An arginine sits in a short loop of the target, beside helices that carry leucine, isoleucine and several aromatic rings. That mix of charge and grease is the site considered here, on an arginine transporter from Alphaproteobacteria. The binder is a nanobody of 120 residues.

Target sequence, possibly a single domain: MKTFAFAAALAVFSVPVIEAHAGPIESACLRSDRPGASRGLCGCIQNAADLTLTRGDQKQAARFFRDPHEAQEVRQSDRRRDAAFWERYRRFGATAEAFCS

Starting nanobody: EVQLVESGGGVVQPGGSLRLSCAASGFTFSSYGMSWVRQAPGKGPEWVSSIVGGRGTTLYADSVKGRFTISRDNSKNTLYLQMNSLRPEDTALYYCAKEVLPLPGTYGYSSQGTLVTVSS

Co-folded model of the target and the binder:
């Protein structure tokens, strides 16, 4: 009787599933009830945000989807920090319009 | 081509009412938030009111809360501003503005506007 020992070493490469978390703008855009908020558009808008906004800016901008009144308050604010943020947000909007429309 | 055409301005006494309309074309009206902006003589533009796309959430400047009502009719591609209890300080050129994409508070286009004069 021949005993056949088959030792197959299965190297299971556990590739860590790096879930690309949707950035804060993409997540807020997708959770909004806004018409036109598709995966394609919200992803493109997030790419524009990554080019034009800091991480902190993106957190602030994401709140505007839940609280649109805050966007108008920042836009109309006389505070120097708010005016500087609004200029970056305006450039973000122009970038998104150029690439995502 | 995006076009926004305002109407309904005029001369009215203090305490009176006007309804402004903004006829929109050249884009999918229901997909975009819309705003009313005013400019009084010798002053810069002042945001008045917005209505967002989707849920139709409405927003107002403190100076007009309780007196003005923004609305939209997506079937007619028309934005409205009902102005009640008008004051002399409400005298301005009123224009509507379209949001840029579904981004809150951005304006991609506005037009010539309609004049509202509130005087005795």

Every structure and outcome below comes from computation, and none from experiment. Each trial makes one or two swaps in the parent, the best nanobody so far. Residues are numbered sequentially along each chain, not by an antibody scheme.

## Trial 1: Gly105

Where does swapping glycine 105 to asparagine leave the binder?

Result: About level with the parent in predicted binding. Neither version can be placed reliably on the target, so there are no contacts to interpret. Gly105 stays.

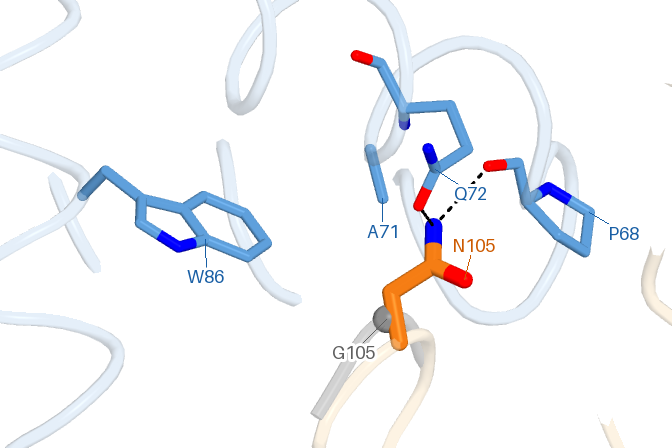
Glycine 105 to asparagine near target Gln72 and Trp86, with the old side chain gray, the new one orange and target residues blue. Here and below, any dashes link polar atoms that lie close in one sampled model; the discussion ignores those that don't recur across predictions.

## Trial 2: Gly54

If we change glycine 54 to arginine, should we expect an improvement?

Result: Yes, an improvement is expected, and this becomes the parent. The nanobody now takes a definite position. Its Arg54 rests against target Asp33 and Pro35 and hydrogen-bonds to Asp33 through its backbone. Backbone bonds do not require arginine, so the side chain's part in the gain is uncertain.

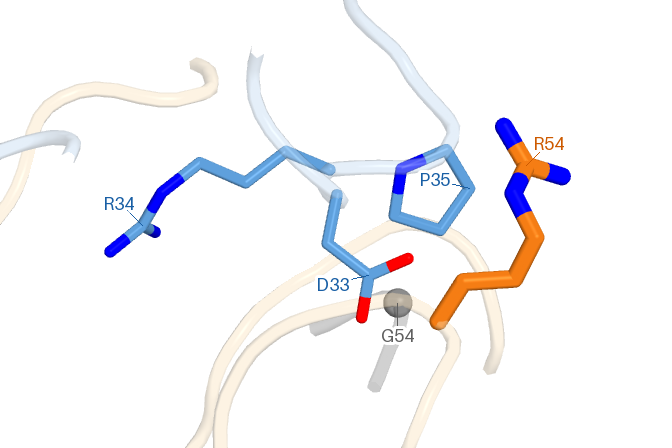
Glycine 54 to arginine beside target Asp33, Arg34 and Pro35.

## Trial 3: Pro102 and Tyr109

Does binding improve with proline 102 to serine plus tyrosine 109 to aspartate?

Result: Yes, predicted binding improves greatly, and both swaps carry forward. Binder Pro102 touches target Arg34, Leu41 and Ile45, whereas serine keeps only Arg34. Binder Tyr109 has no consistent partner, and aspartate lands near the similarly charged target Glu97. These contacts do not explain the gain, and neither swap can take sole credit.

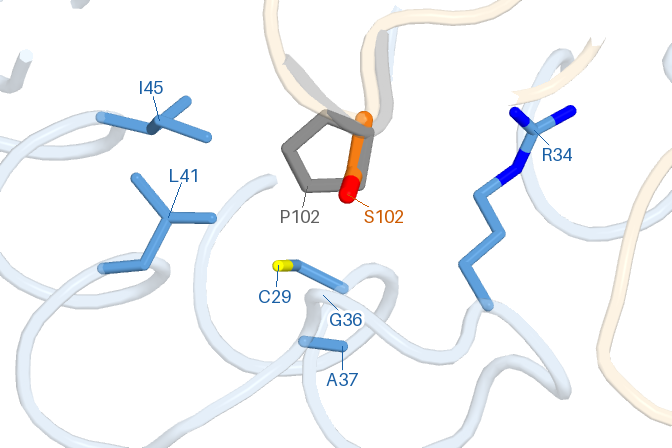
Proline 102 to serine near target Arg34, Leu41 and Ile45.

## Trial 4: Arg54

Is returning arginine 54 to glycine an upgrade?

Result: No, it is predicted to be a sideways move. Glycine gives up the packing against target Asp33 and Pro35 and a hydrogen bond to the Arg34 backbone, but keeps its backbone bonds to Asp33. In this parent, the main chain seems to be enough. Arg54 stays.

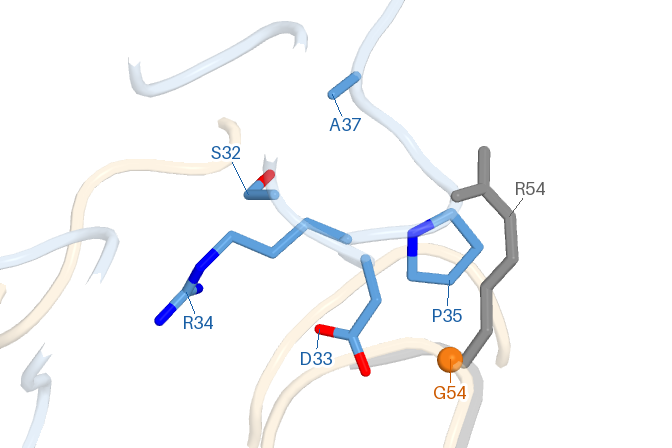
Arginine 54 to glycine beside target Asp33, Arg34 and Pro35.

## Trial 5: Val100 and Ser102

Are valine 100 to alanine and serine 102 to proline likely to strengthen binding?

Result: No, together they are predicted to weaken it. Binder Val100 leans on target Glu97, which the shorter alanine hardly reaches. Proline regains target Leu41 and Ile45, yet the pair still falls behind. Either swap could be responsible, and neither is kept.

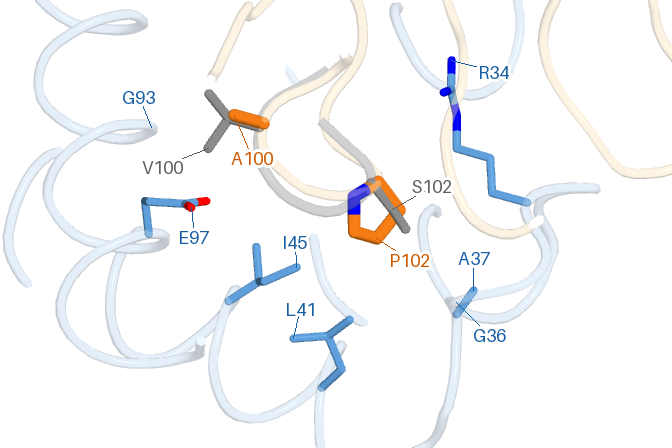
Valine 100 to alanine and serine 102 to proline near target Arg34, Leu41, Ile45 and Glu97.

## Trial 6: Arg55 and Ser102

Where does the binder stand after arginine 55 to glycine and serine 102 to proline?

Result: Far behind the parent, by prediction. In the parent, Arg55 forms a salt bridge and a backbone hydrogen bond with target Asp33, while Ser102 touches target Arg34. The variant has no dependable placement. Losing the charge pair may hurt, but proline could share the blame.

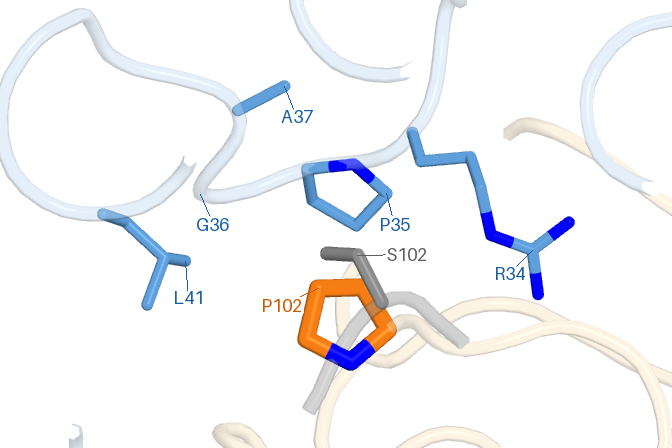
Serine 102 to proline near target Arg34, Pro35 and Leu41.

## Trial 7: Leu103

Should we expect leucine 103 to aspartate to help?

Result: No, expect a steep decline. Binder Leu103 nestles against target Ile45 and Phe92, and with aspartate the binding position becomes uncertain. A likely reason is the cost of stripping water from a charged group to set it against oily side chains.

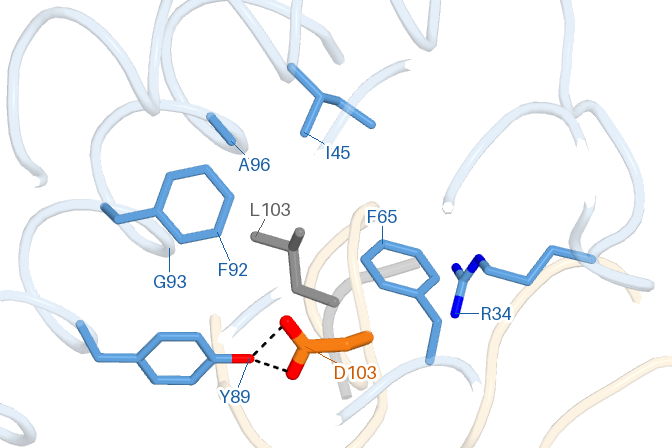
Leucine 103 to aspartate near target Ile45, Tyr89 and Phe92.

## Trial 8: Val100 and Leu101

Compared with the parent, do valine 100 to leucine and leucine 101 to phenylalanine improve binding?

Result: No, computed binding declines sharply. Both larger residues keep their old partners, with Leu100 adding target Gly93 and Phe101 adding target Cys100 and Ser101. Elsewhere, binder Leu103 leaves target Ile45, Ser102 leaves target Arg34, and Tyr60 loses its backbone bond to target His69. The extra bulk appears to unseat the binder.

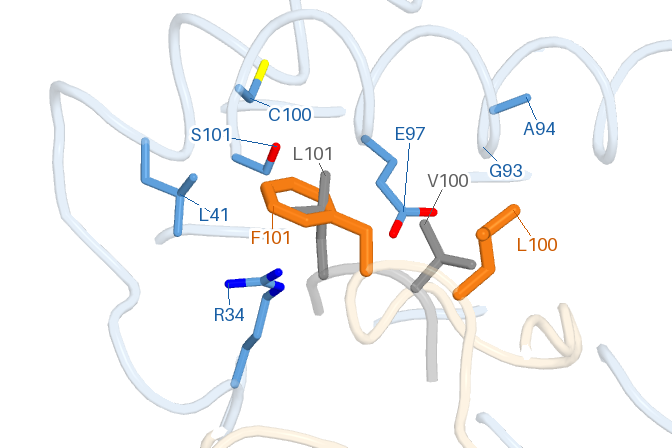
Valine 100 to leucine and leucine 101 to phenylalanine near target Leu41, Gly93, Glu97 and Cys100.

## Trial 9: Leu103

Is leucine 103 to asparagine an upgrade?

Result: No, it is a large predicted downgrade. Asparagine hydrogen-bonds to target Tyr89 and still touches Phe92, but lets go of Ile45. Binder Trp47 and Tyr60 also lose their backbone bonds to target Gln76 and His69. Since both asparagine and aspartate fare badly, the trouble is probably polarity in general, beyond charge alone.

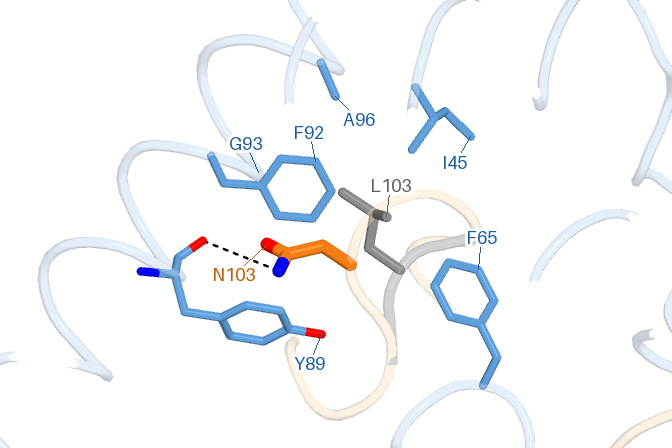
Leucine 103 to asparagine near target Ile45, Tyr89 and Phe92.

## Trial 10: Val52 and Tyr107

Is valine 52 to glutamine, paired with tyrosine 107 to tryptophan, likely to strengthen binding?

Result: No, the pair is predicted to weaken it greatly, leaving no trustworthy placement. Binder Val52 only grazes target Arg34 and Pro68, while Tyr107 hydrogen-bonds to target Gln72 and lies against Arg75. Tryptophan is bulkier and lacks tyrosine's hydroxyl, though the longer glutamine may also fit poorly.

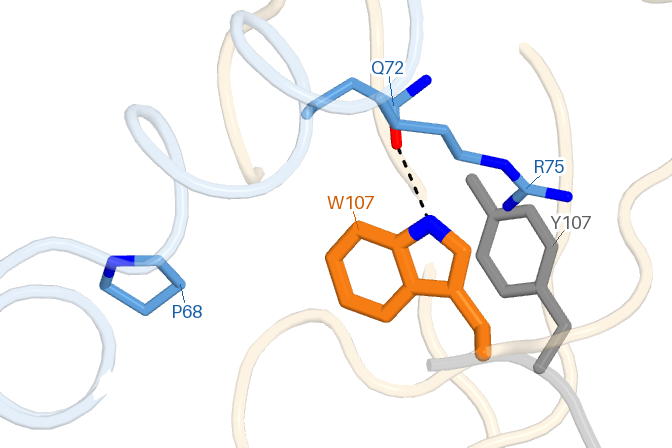
Tyrosine 107 to tryptophan near target Pro68, Gln72 and Arg75.

## Trial 11: Pro104 and Tyr107

Where do proline 104 to phenylalanine and tyrosine 107 to phenylalanine put the design?

Result: Far behind in predicted binding, with no clear position on the target. The parent's Pro104 fits against target Arg34, Phe64 and Phe65, where a large ring may lack room. Phenylalanine at 107 has no hydroxyl to offer target Gln72. The two effects cannot be separated here.

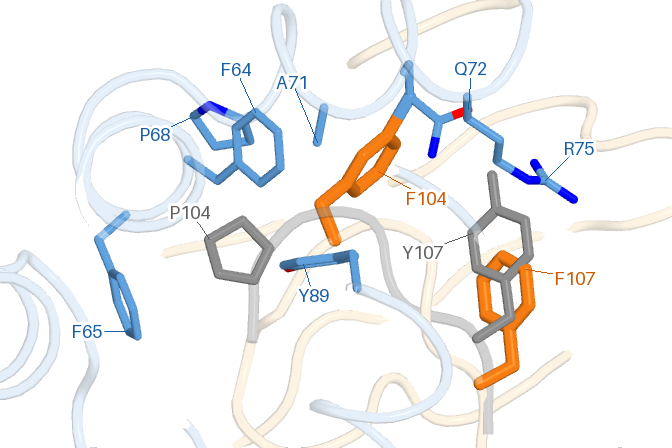
Proline 104 and tyrosine 107, each to phenylalanine, near target Phe64, Phe65, Gln72 and Arg75.

## Trial 12: Ser102

If we change serine 102 to tryptophan, should the binder improve?

Result: No, a large decline is expected. Tryptophan reaches beyond target Arg34 to Pro35, Leu41 and Ile45, while binder Leu103 loses its hold on Ile45. The big ring seems to gain its contacts at a neighbor's expense.

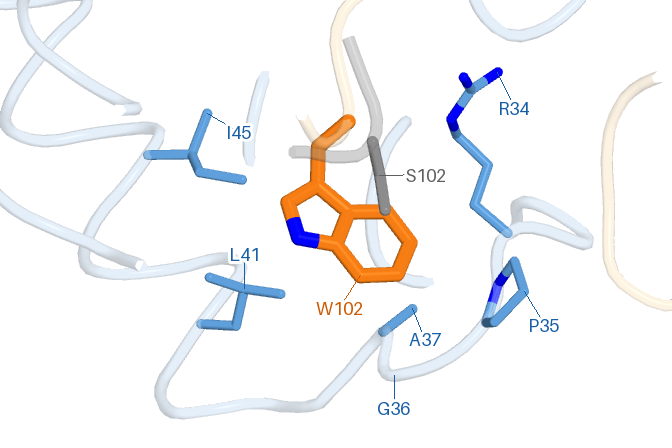
Serine 102 to tryptophan near target Arg34, Pro35, Leu41 and Ile45.

## Trial 13: Thr106

Does threonine 106 to leucine improve on the parent?

Result: Yes, predicted binding improves, and the swap carries forward. Threonine touches only target Tyr89, whereas leucine spans Trp86, Tyr89 and Arg90. A longer, nonpolar side chain plausibly suits these aromatic rings and the hydrocarbon stem of the arginine.

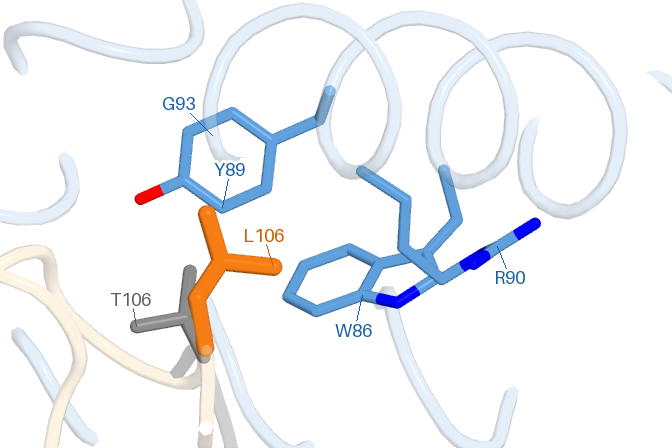
Threonine 106 to leucine beside target Trp86, Tyr89 and Arg90.

## Trial 14: Pro104

Is proline 104 to glycine a step up?

Result: No, it is a big step down in modelled binding. Glycine keeps the backbone hydrogen bond to target Tyr89 but loses proline's packing against Arg34, Phe64 and Phe65. Binder Leu103 also slips off target Ile45. Proline probably both fills this spot and stiffens the loop.

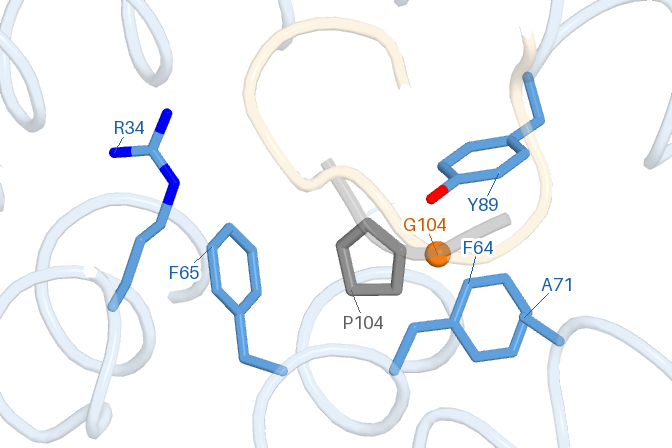
Proline 104 to glycine near target Arg34, Phe64, Phe65 and Tyr89.

## Trial 15: Glu99

Is glutamate 99 to tryptophan likely to tighten binding?

Result: No, binding is predicted to be much weaker. Binder Glu99 forms a salt bridge with target Arg34, which the uncharged tryptophan merely brushes. Binder Pro104 loses Arg34 too, and Leu103 loses target Ile45. The charge pair may help hold the arginine where the loop can gather around it.

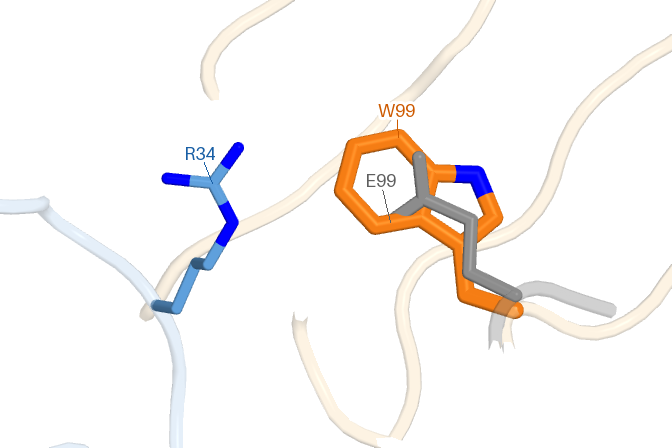
Glutamate 99 to tryptophan beside target Arg34.

## Trial 16: Ser31

How does serine 31 to alanine compare with the parent?

Result: About level, by prediction. Either residue only skims target Pro35 and Gly36, so the hydroxyl seems to matter little at this edge of the interface. Ser31 stays.

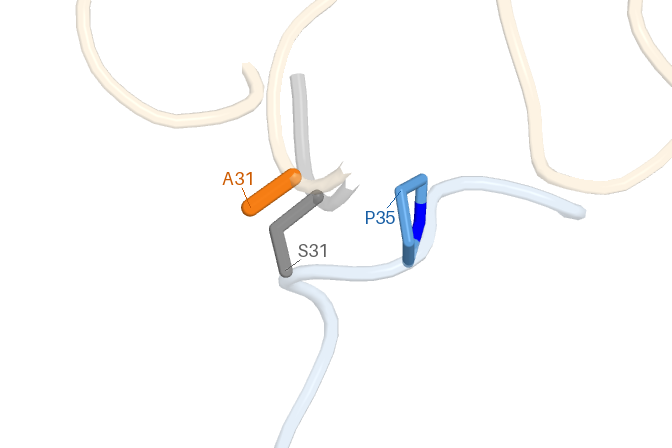
Serine 31 to alanine near target Pro35.

## Trial 17: Arg54

Should we expect a gain from arginine 54 to glutamine?

Result: No, expect no meaningful change. Glutamine loses the packing against target Asp33 and Pro35 but preserves the bond between its backbone and that of Asp33. As with glycine, the main chain appears to do the work. Arg54 stays.

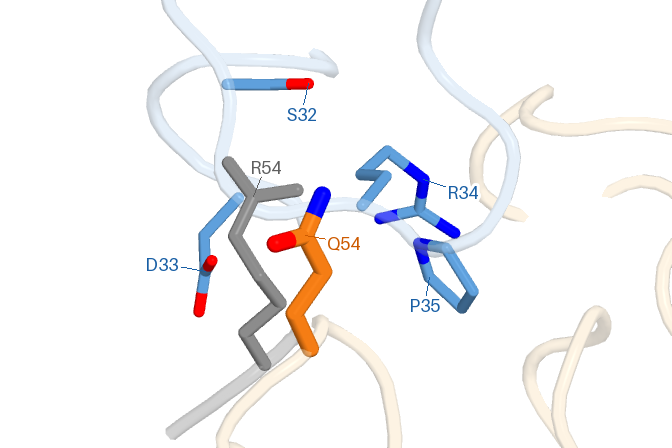
Arginine 54 to glutamine beside target Asp33, Arg34 and Pro35.

## Trial 18: Gly53

Does glycine 53 to arginine give better binding?

Result: No, computed binding is on a par. Glycine scarcely meets the target, while arginine touches its Asp33 and hydrogen-bonds to its backbone at Ser32, Phe65 and Arg66. However, binder Leu101 loses target Ile45 and Ser102 loses target Arg34. The gains and losses may cancel, and Gly53 stays.

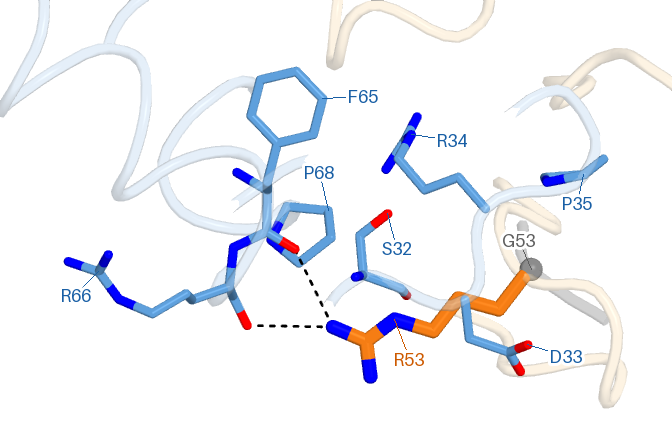
Glycine 53 to arginine near target Ser32, Asp33, Phe65 and Arg66.

## Trial 19: Arg55 and Gly108

Is arginine 55 to glycine with glycine 108 to aspartate an upgrade?

Result: No, it is a major predicted downgrade. Binder Arg55 only lightly contacts target Asp33 in this parent, and glycine finds no lasting partner. Position 108, previously free, now puts a negative charge near target Glu97. Binder Trp47 and Arg54 lose backbone bonds, and Leu101 loses target Ile45. Charge repulsion, a looser loop or both could be at work.

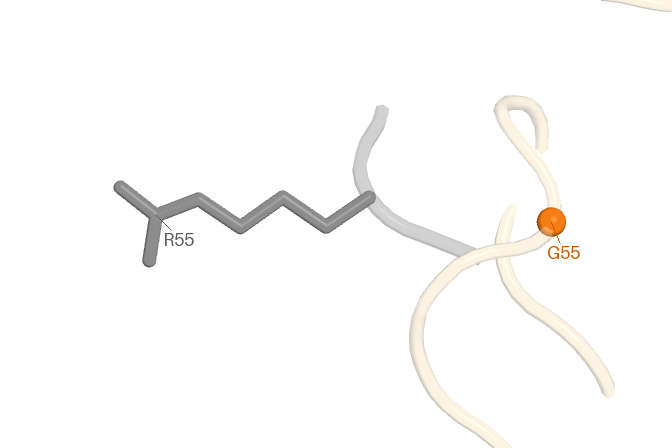
Arginine 55 to glycine, with the old binder laid onto the new pose and no target residue close enough to draw.

## What this target wants

The best design carries glycine 54 to arginine, proline 102 to serine, threonine 106 to leucine and tyrosine 109 to aspartate. It is predicted to bind far better than the start, with a confidently modelled interface.

Final nanobody: EVQLVESGGGVVQPGGSLRLSCAASGFTFSSYGMSWVRQAPGKGPEWVSSIVGRRGTTLYADSVKGRFTISRDNSKNTLYLQMNSLRPEDTALYYCAKEVLSLPGLYGDSSQGTLVTVSS

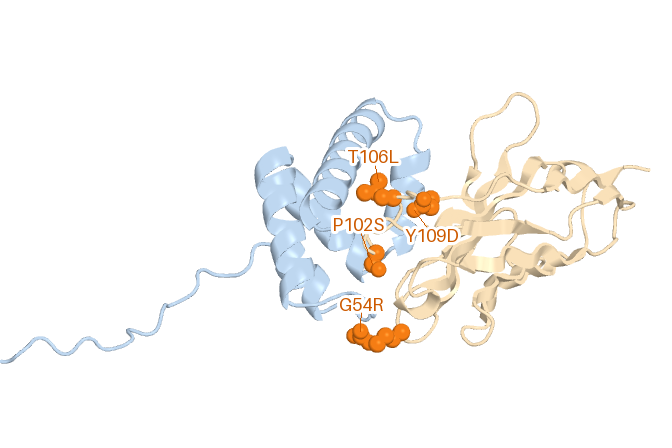
The final complex, with the target pale blue, the binder pale orange and side chains that differ from the start as orange spheres.

The predictions favor an interface built on binder residues 99 to 107. Target Arg34 calls for an acidic partner at 99 and a compact proline at 104, which also meets target Phe64 and Phe65. The helices suit medium-sized nonpolar side chains: valine at 100 and leucines at 101, 103 and 106. A small serine at 102 fares best among the residues tried, and Tyr107 supplies a hydrogen bond to target Gln72, although 100, 101 and 107 are tested only in paired swaps.

Around this core, binder Trp47, Arg54 and Tyr60 make backbone hydrogen bonds to target Gln76, Asp33 and His69. With the core in place, positions 31, 53 and 54 tolerate the swaps tried.

The predictions argue against polar residues at 103, glycine at 104, tryptophan at 99 or 102, and enlarging 100 and 101 together. Arg55 is prudent to keep, since both paired swaps that remove it fare badly. Above all, they favor side chains that add contact while leaving their neighbors seated.